The binder covers a largely helical surface of an RNA polymerase sigma factor 70 region 4 type 2 domain-containing protein from a Candidatus Woesearchaeota archaeon. Leucines and phenylalanines give this surface a nonpolar stretch, accompanied by charged side chains and several loops. The binder is a 63-residue miniprotein that lays two helices against it. All structures and outcomes here are computed rather than measured, with effects on binding inferred from models of the complex.

The target sequence is: MKKQEEQDTAKHFNKARLQDDEDFQLFRILLNKLKERYHLPAADLINKLKQDISIPCSIFNKKLSPLETEVKYMKENLDYSYKKIAALLGRSDKTVWQAYKNAVKKLPEKLKAEETRYNIPVSALNTNLSILESTVTYLKDNYDLSYHDIGDIIQRDEKTIWTVHNRAKNKLKTAG

The starting binder is: SIAAEIREVRRRIRQVAADFLADLDRADRETGGDPEVVLAIFQFRGQQFMRLMAEKFRLRAQQ

In silico complex, binder last:
Amino acid sequence: MKKQEEQDTAKHFNKARLQDDEDFQLFRILLNKLKERYHLPAADLINKLKQDISIPCSIFNKKLSPLETEVKYMKENLDYSYKKIAALLGRSDKTVWQAYKNAVKKLPEKLKAEETRYNIPVSALNTNLSILESTVTYLKDNYDLSYHDIGDIIQRDEKTIWTVHNRAKNKLKTAG
Amino acid sequence: SIAAEIREVRRRIRQVAADFLADLDRADRETGGDPEVVLAIFQFRGQQFMRLMAEKFRLRAQQ
Repeated sequence: MKKQEEQDTAKHFNKARLQDDEDFQLFRILLNKLKERYHLPAADLINKLKQDISIPCSIFNKKLSPLETEVKYMKENLDYSYKKIAALLGRSDKTVWQAYKNAVKKLPEKLKAEETRYNIPVSALNTNLSILESTVTYLKDNYDLSYHDIGDIIQRDEKTIWTVHNRAKNKLKTAG
Repeated sequence: SIAAEIREVRRRIRQVAADFLADLDRADRETGGDPEVVLAIFQFRGQQFMRLMAEKFRLRAQQ
């Protein structure tokens, strides 16, 4: 048996191997359908893949729910339309509008998005999970944080974090 | 096992592809295919897809 010589990802992730990969072929088929269906330039599509849309965890607070916080951030700090926010979060326009309306009532001032090492890509939030569930799961999986640490980062108590993470794990098992 | 993890990642890749098509169908019905909405869907689902692809290749390198 080979000693823990980890295979170099660069040796296995080259252009020729990627182009032959069956899952990548699925992506290429989807890209072609998108370009044909909507007549979108390839440059626009590639630019969208390169954009870094992340939620700094510094915006979470006890006054707003995680959904309210993220919608307010996208609306006010990123200047996104309701339709774009709804698409990015996998929610209806009505849900996004209501979350924003409630957020402004509770906290009229623009969120302060201070620099932090803890950032959640928006793509991690569009799942069958609630926003809080997705946030806790991402932080647990990607930063090797304790439930106590996650609670401090997103301003929720440790018991809530534990409960939410277990709910998320159960939902992920049944969604398969 | 690493093999089981790869199977789960590939399952998630197929789910992202299905969700992407469903999102586009909904955008057509609800917005008439508004380019801003379609590009947001592509950005979100495309980035999910590329993350899962990278994870699949990382796991395969460990086999």

The first variant changes D to S at position 25, in the binder's first helix, and the predicted verdict is unchanged binding. D25 forms a salt bridge with target R37, whereas the short, neutral serine finds no lasting partner. Binder D28 also pairs with that arginine, which may explain why the bridge is dispensable. The starting design is retained.

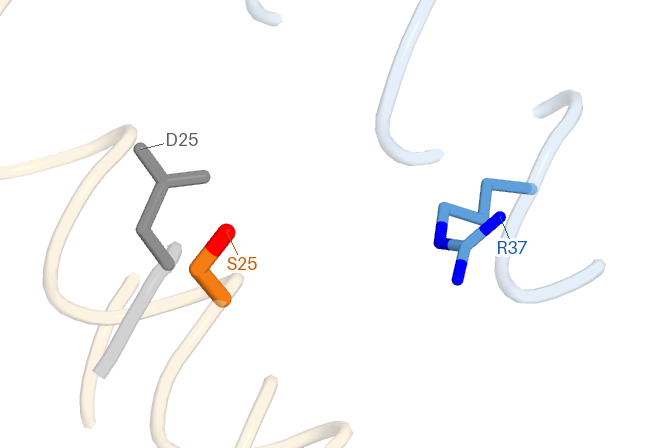
D to S at position 25 beside target R37, with the old side chain in gray, the new one in orange and the target in blue. These views use one predicted model apiece and draw its polar contacts as dashes; only those that persist from model to model count as bonds in the text.

As a result of F to Y at position 44, in the second helix, predicted affinity is neither gained nor lost. The phenylalanine rests against target L88, V122 and S123. Tyrosine keeps L88 but trades the other two for L89 and G90, with no hydrogen bond evident for its hydroxyl. The exchange appears even, and the edit is set aside.

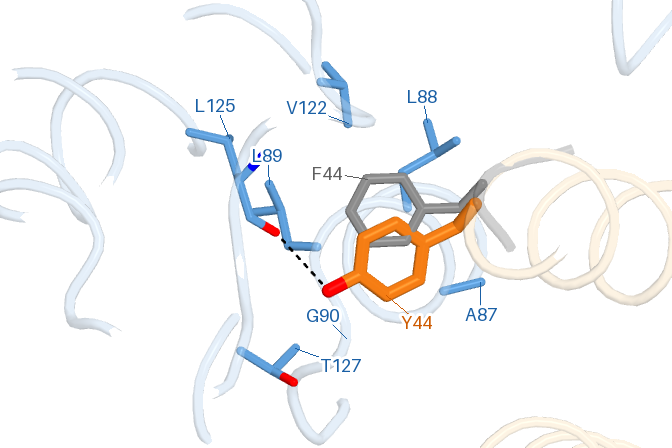
F to Y at position 44, with target A87 to G90, V122, L125 and T127.

The change of F to L at position 20, in the first helix, helps binding in the model. F20 touches target L30 and L34, while leucine touches only L30, and binder F49 gains a contact with target L26. A smaller nonpolar side chain may let the neighbouring residues settle more comfortably, although the contacts alone do not establish this. The variant becomes the best design so far.

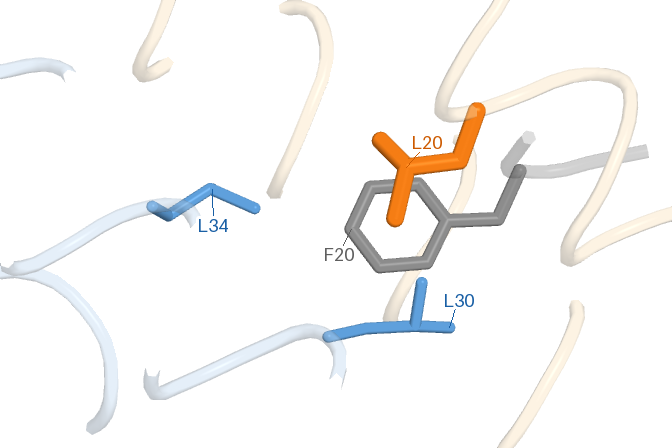
F to L at position 20, with target L30 and L34.

The variant with M to L at position 53, in the second helix, is predicted to bind no differently from the best design so far. Methionine reaches target D23 and F24, and the shorter, branched leucine reaches only F24. Preserving the nonpolar contact with that ring may be sufficient. Methionine stays.

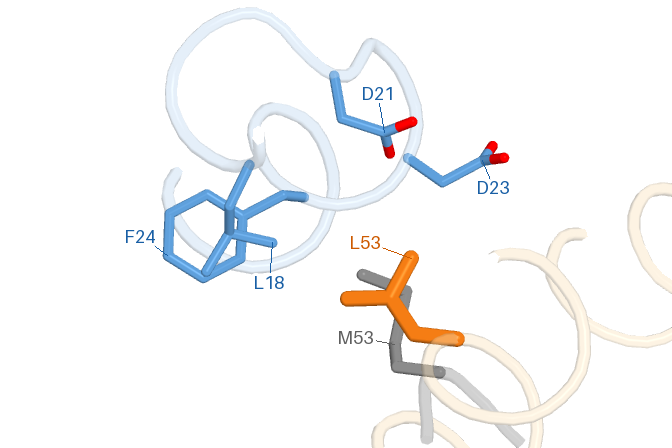
M to L at position 53, with target L18, D21, D23 and F24.

Swapping F to V at position 42 is expected to leave a weaker binder. From the second helix, F42 extends into a hydrophobic pocket formed by target F27, L31, L34, L45 and L49. Valine loses F27 and only grazes the surrounding leucines, and hydrogen bonds from binder L24 to target Y38 and from binder Q47 to target L49 also disappear. Valine is probably too small to fill the pocket, and it is not adopted.

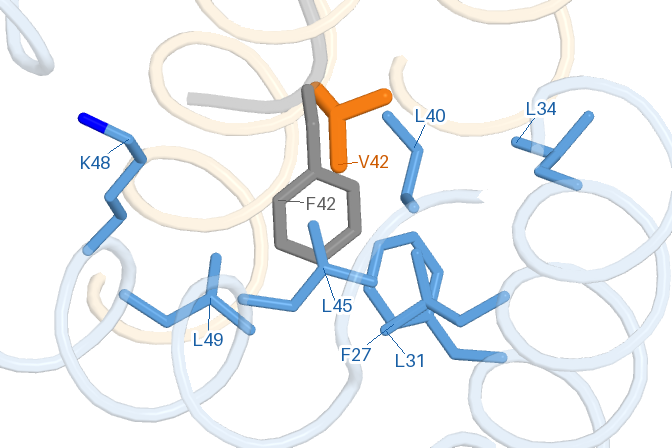
F to V at position 42, with target F27, L31, L34, L40, L45, K48 and L49.

For P to K at position 35, in the second helix, the computed verdict is unchanged binding. Proline makes no persistent contact with the target. Lysine reaches target L40, but its charge finds no partner, and a flexible chain lying against one leucine presumably adds little. The design keeps its proline.

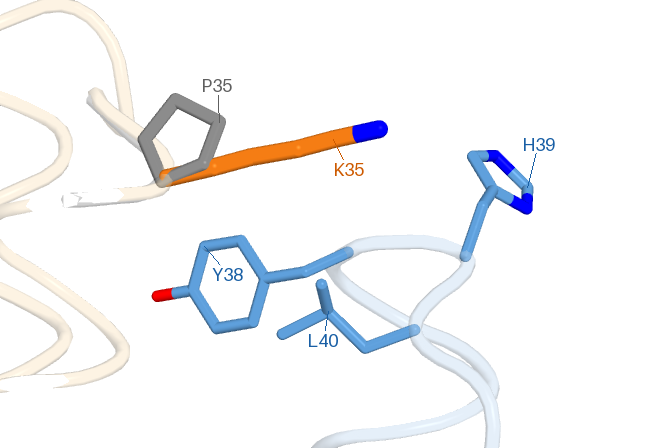
P to K at position 35, with target Y38, H39 and L40.

With F to N at position 42, predicted affinity toward the target is lost. Of the pocket residues that the phenylalanine touches, asparagine retains only target L45, to whose backbone it also forms a hydrogen bond. That bond apparently cannot repay the loss of a large nonpolar surface among the leucines. As with valine, much of the pocket goes untouched, and F42 remains.

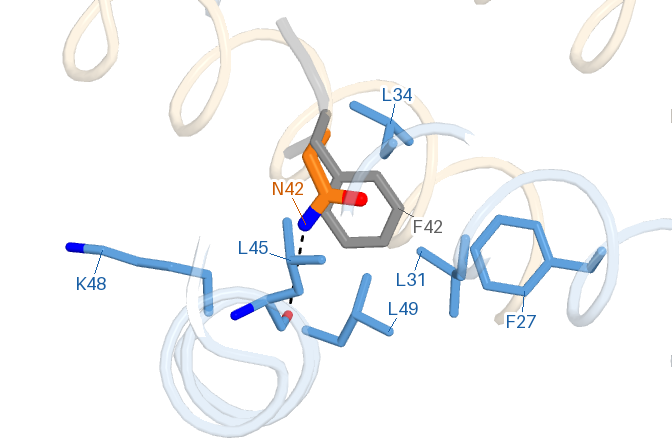
F to N at position 42, with target F27, L31, L34, L45, K48 and L49.

The change of F to S at position 49, in the second helix, is neutral for modelled binding. The ring lies against target D23, L26 and F27, of which serine keeps only F27. Meanwhile, binder M50 and M53 both gain contact with target F13, and M53 also meets F27. These methionines may compensate for the missing ring. The edit is not carried forward.

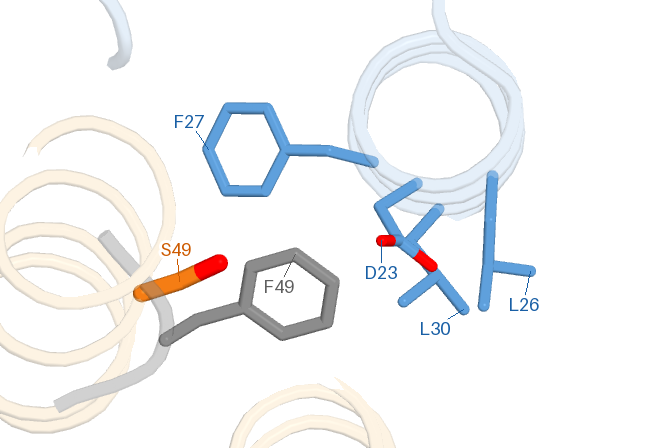
F to S at position 49, with target D23, L26, F27 and L30.

The variant with V to A at position 37, in the second helix, is expected to bind as well as the best design so far. Valine leans on target K83, and alanine is too short to maintain the contact. This touch against a flexible lysine seems to contribute little. The valine is left in place.

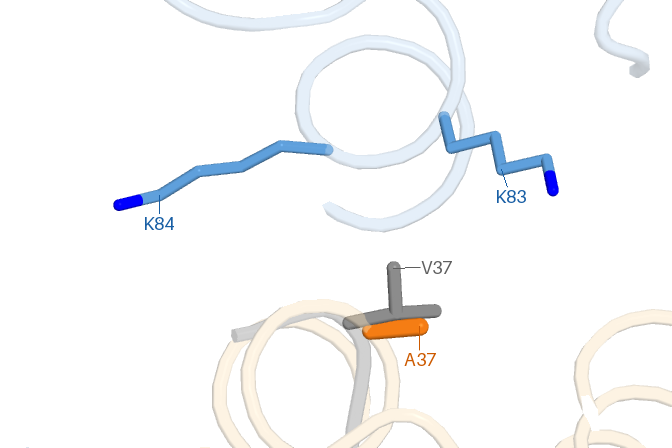
V to A at position 37, with target K83 and K84.

Exchanging A to I at position 54, in the second helix, leaves an equally good binder by prediction. Alanine has no regular partner on the target, and the larger isoleucine merely brushes target F13, probably burying too little surface to matter. A new hydrogen bond from binder R51 to target N126 brings no evident advantage either. Alanine is kept.

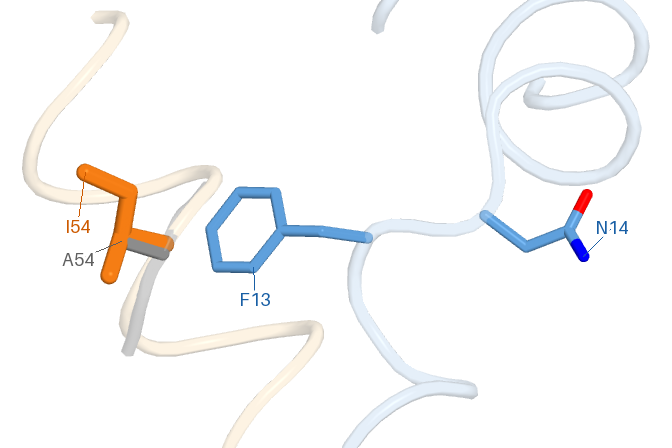
A to I at position 54, with target F13 and N14.

The verdict on E to F at position 8, early in the first helix, is no predicted change in binding. The glutamate does not engage the target, whereas phenylalanine meets L172 near the target's C-terminus. The pairing is chemically reasonable, but an isolated hydrophobic contact at the margin may remain too exposed to help. The edit is dropped.

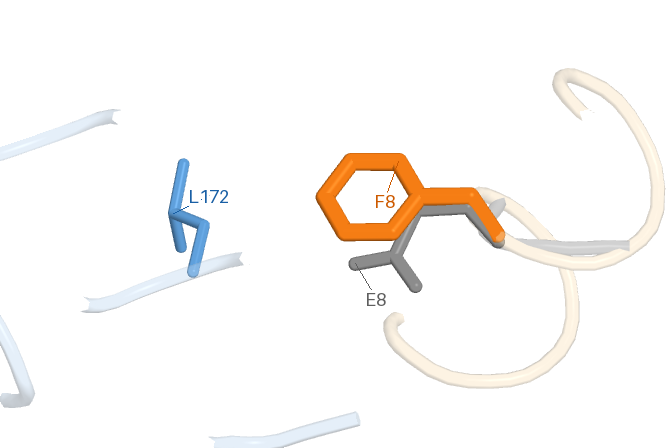
E to F at position 8 beside target L172, with the old binder laid onto the new pose.

As a result of F to L at position 42, computed affinity falls. Leucine holds on to target L34 and L45 but gives up F27, L31 and L49. Binder L20 shifts from target L30 toward F27 and L34, without rescuing the interface. Since leucine, valine and asparagine all fall short, the pocket seems to need the size and flat shape of the ring as well as its hydrophobicity. F42 is retained.

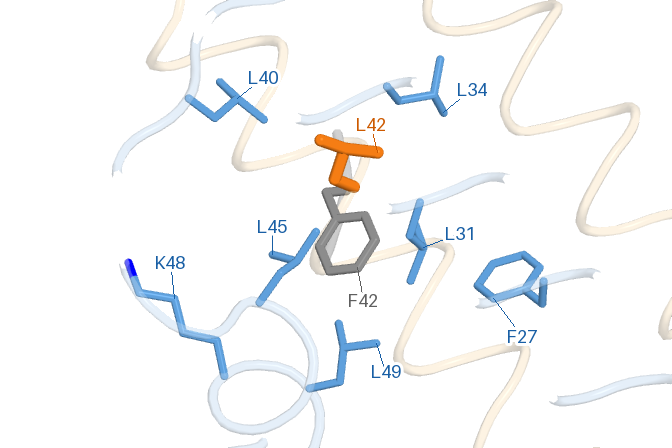
F to L at position 42, with target F27, L31, L34, L40, L45, K48 and L49.

The change of Q to E at position 43, in the second helix, is predicted to hurt binding. Glutamine contacts target K48 and L88 and hydrogen-bonds to the backbone of target Q51. Glutamate keeps only the K48 contact, without forming a salt bridge, and binder Q47 loses its bond to the backbone of target L49. The likely cause is that a carboxylate, unlike an amide, cannot donate a hydrogen bond to a backbone carbonyl. Glutamine stays.

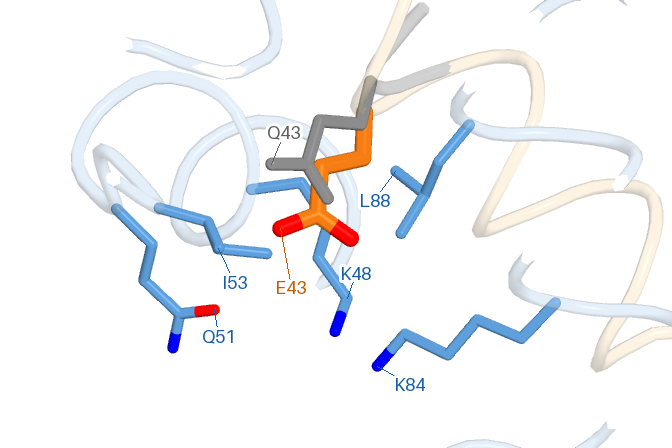
Q to E at position 43, with target K48, Q51, I53, K84 and L88.

The variant with T to H at position 31, toward the end of the first helix, is a stronger predicted binder than the best design so far. Threonine touches target K83. Histidine preserves this contact and adds a hydrogen bond to target D93, while binder Q48 gains one to the backbone of target L125. The longer reach of the imidazole, a suitable donor for a carboxylate, plausibly contributes to the gain. H31 is carried forward together with L20.

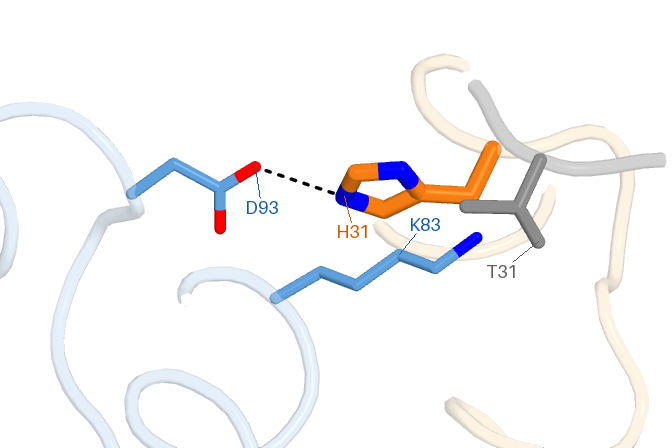
T to H at position 31, with target K83 and D93.

Swapping Q to Y at position 47, in the second helix, is expected to weaken binding. The glutamine hydrogen-bonds to the backbone of target K48, L49 and Q51. Tyrosine loses all of these bonds and only rests against target S123, and binder Q43 also loses its bond to Q51. A bulky ring with a distant hydroxyl seemingly cannot replace a compact amide that both donates and accepts. The edit is rejected.

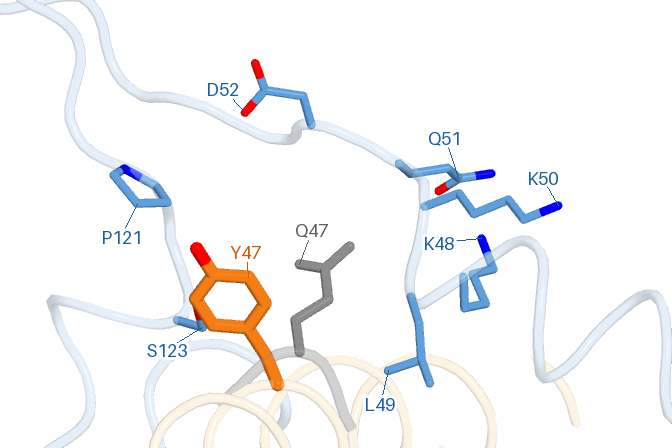
Q to Y at position 47, with target K48 to D52, P121 and S123.

For F to V at position 44, the modelled verdict is improved binding. In the best design so far, the ring contacts target L88, L89, G90 and V122, whereas valine sits against L88, S123 and N126. Binder E36 gains a hydrogen bond to target S81 and a salt bridge to K83, and binder Q43 bonds to the backbone of target K48, although H31 loses its K83 contact. Given that tyrosine was neutral here, a smaller side chain may let the helix seat itself better and make these polar contacts. The edit is kept.

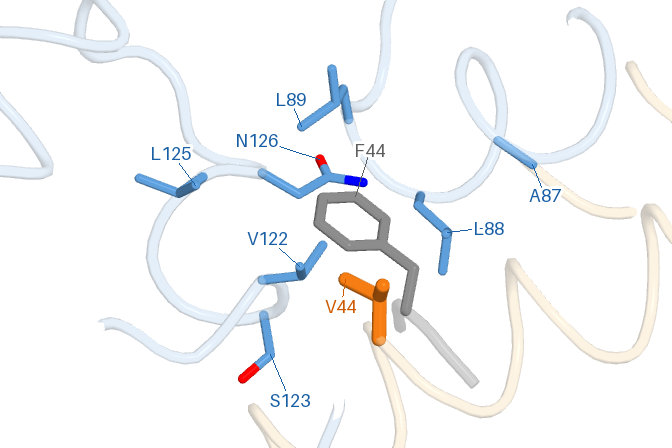
F to V at position 44, with target A87 to L89, V122, S123, L125 and N126.

The best design overall combines F to L at position 20, T to H at position 31 and F to V at position 44. It is predicted to bind far better than the starting design, and its interface is modelled with confidence.

Its sequence is: SIAAEIREVRRRIRQVAADLLADLDRADREHGGDPEVVLAIFQVRGQQFMRLMAEKFRLRAQQ

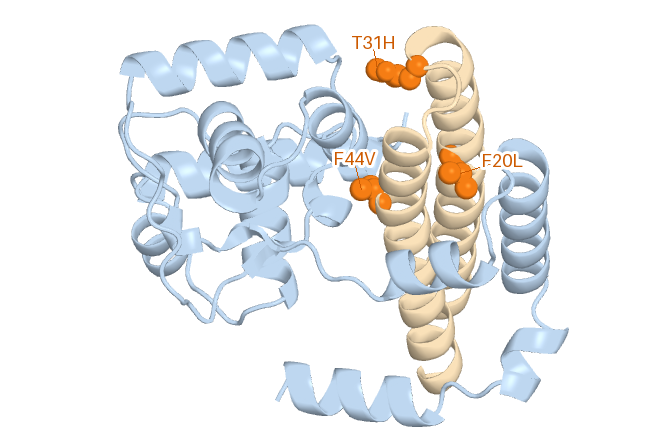
The final complex, with the target in pale blue, the binder in pale orange and the side chains that differ from the start as orange spheres.

The predictions favor a binder anchored by phenylalanine at position 42, filling the pocket of target F27, L31, L34, L45 and L49, and by glutamines at positions 43 and 47, bonding to the target backbone around K48 to Q51. Smaller residues at 42, an acid at 43 and tyrosine at 47 are the edits to avoid. Beside these anchors, the models prefer compact aliphatic side chains to phenylalanine: leucine at position 20 against target L30, and valine at position 44 against target L88, S123 and N126. Histidine is favored over threonine at position 31, though its bond to target D93 is not evident in the final complex.

Salt bridges surround this core, joining binder R10, K56 and R60 to the acidic patch of target D21, E22 and D23, binder D25 and D28 to target R37, and binder D34 and E36 to target K83. Of these residues only D25 is tested, and it appears replaceable. Positions 37, 49 and 53 tolerate the smaller or shorter side chains tried, while lone new contacts from positions 8, 35 and 54 bring no predicted gain. The models thus favor a filled pocket and intact backbone hydrogen bonds, with modest bulk on either side.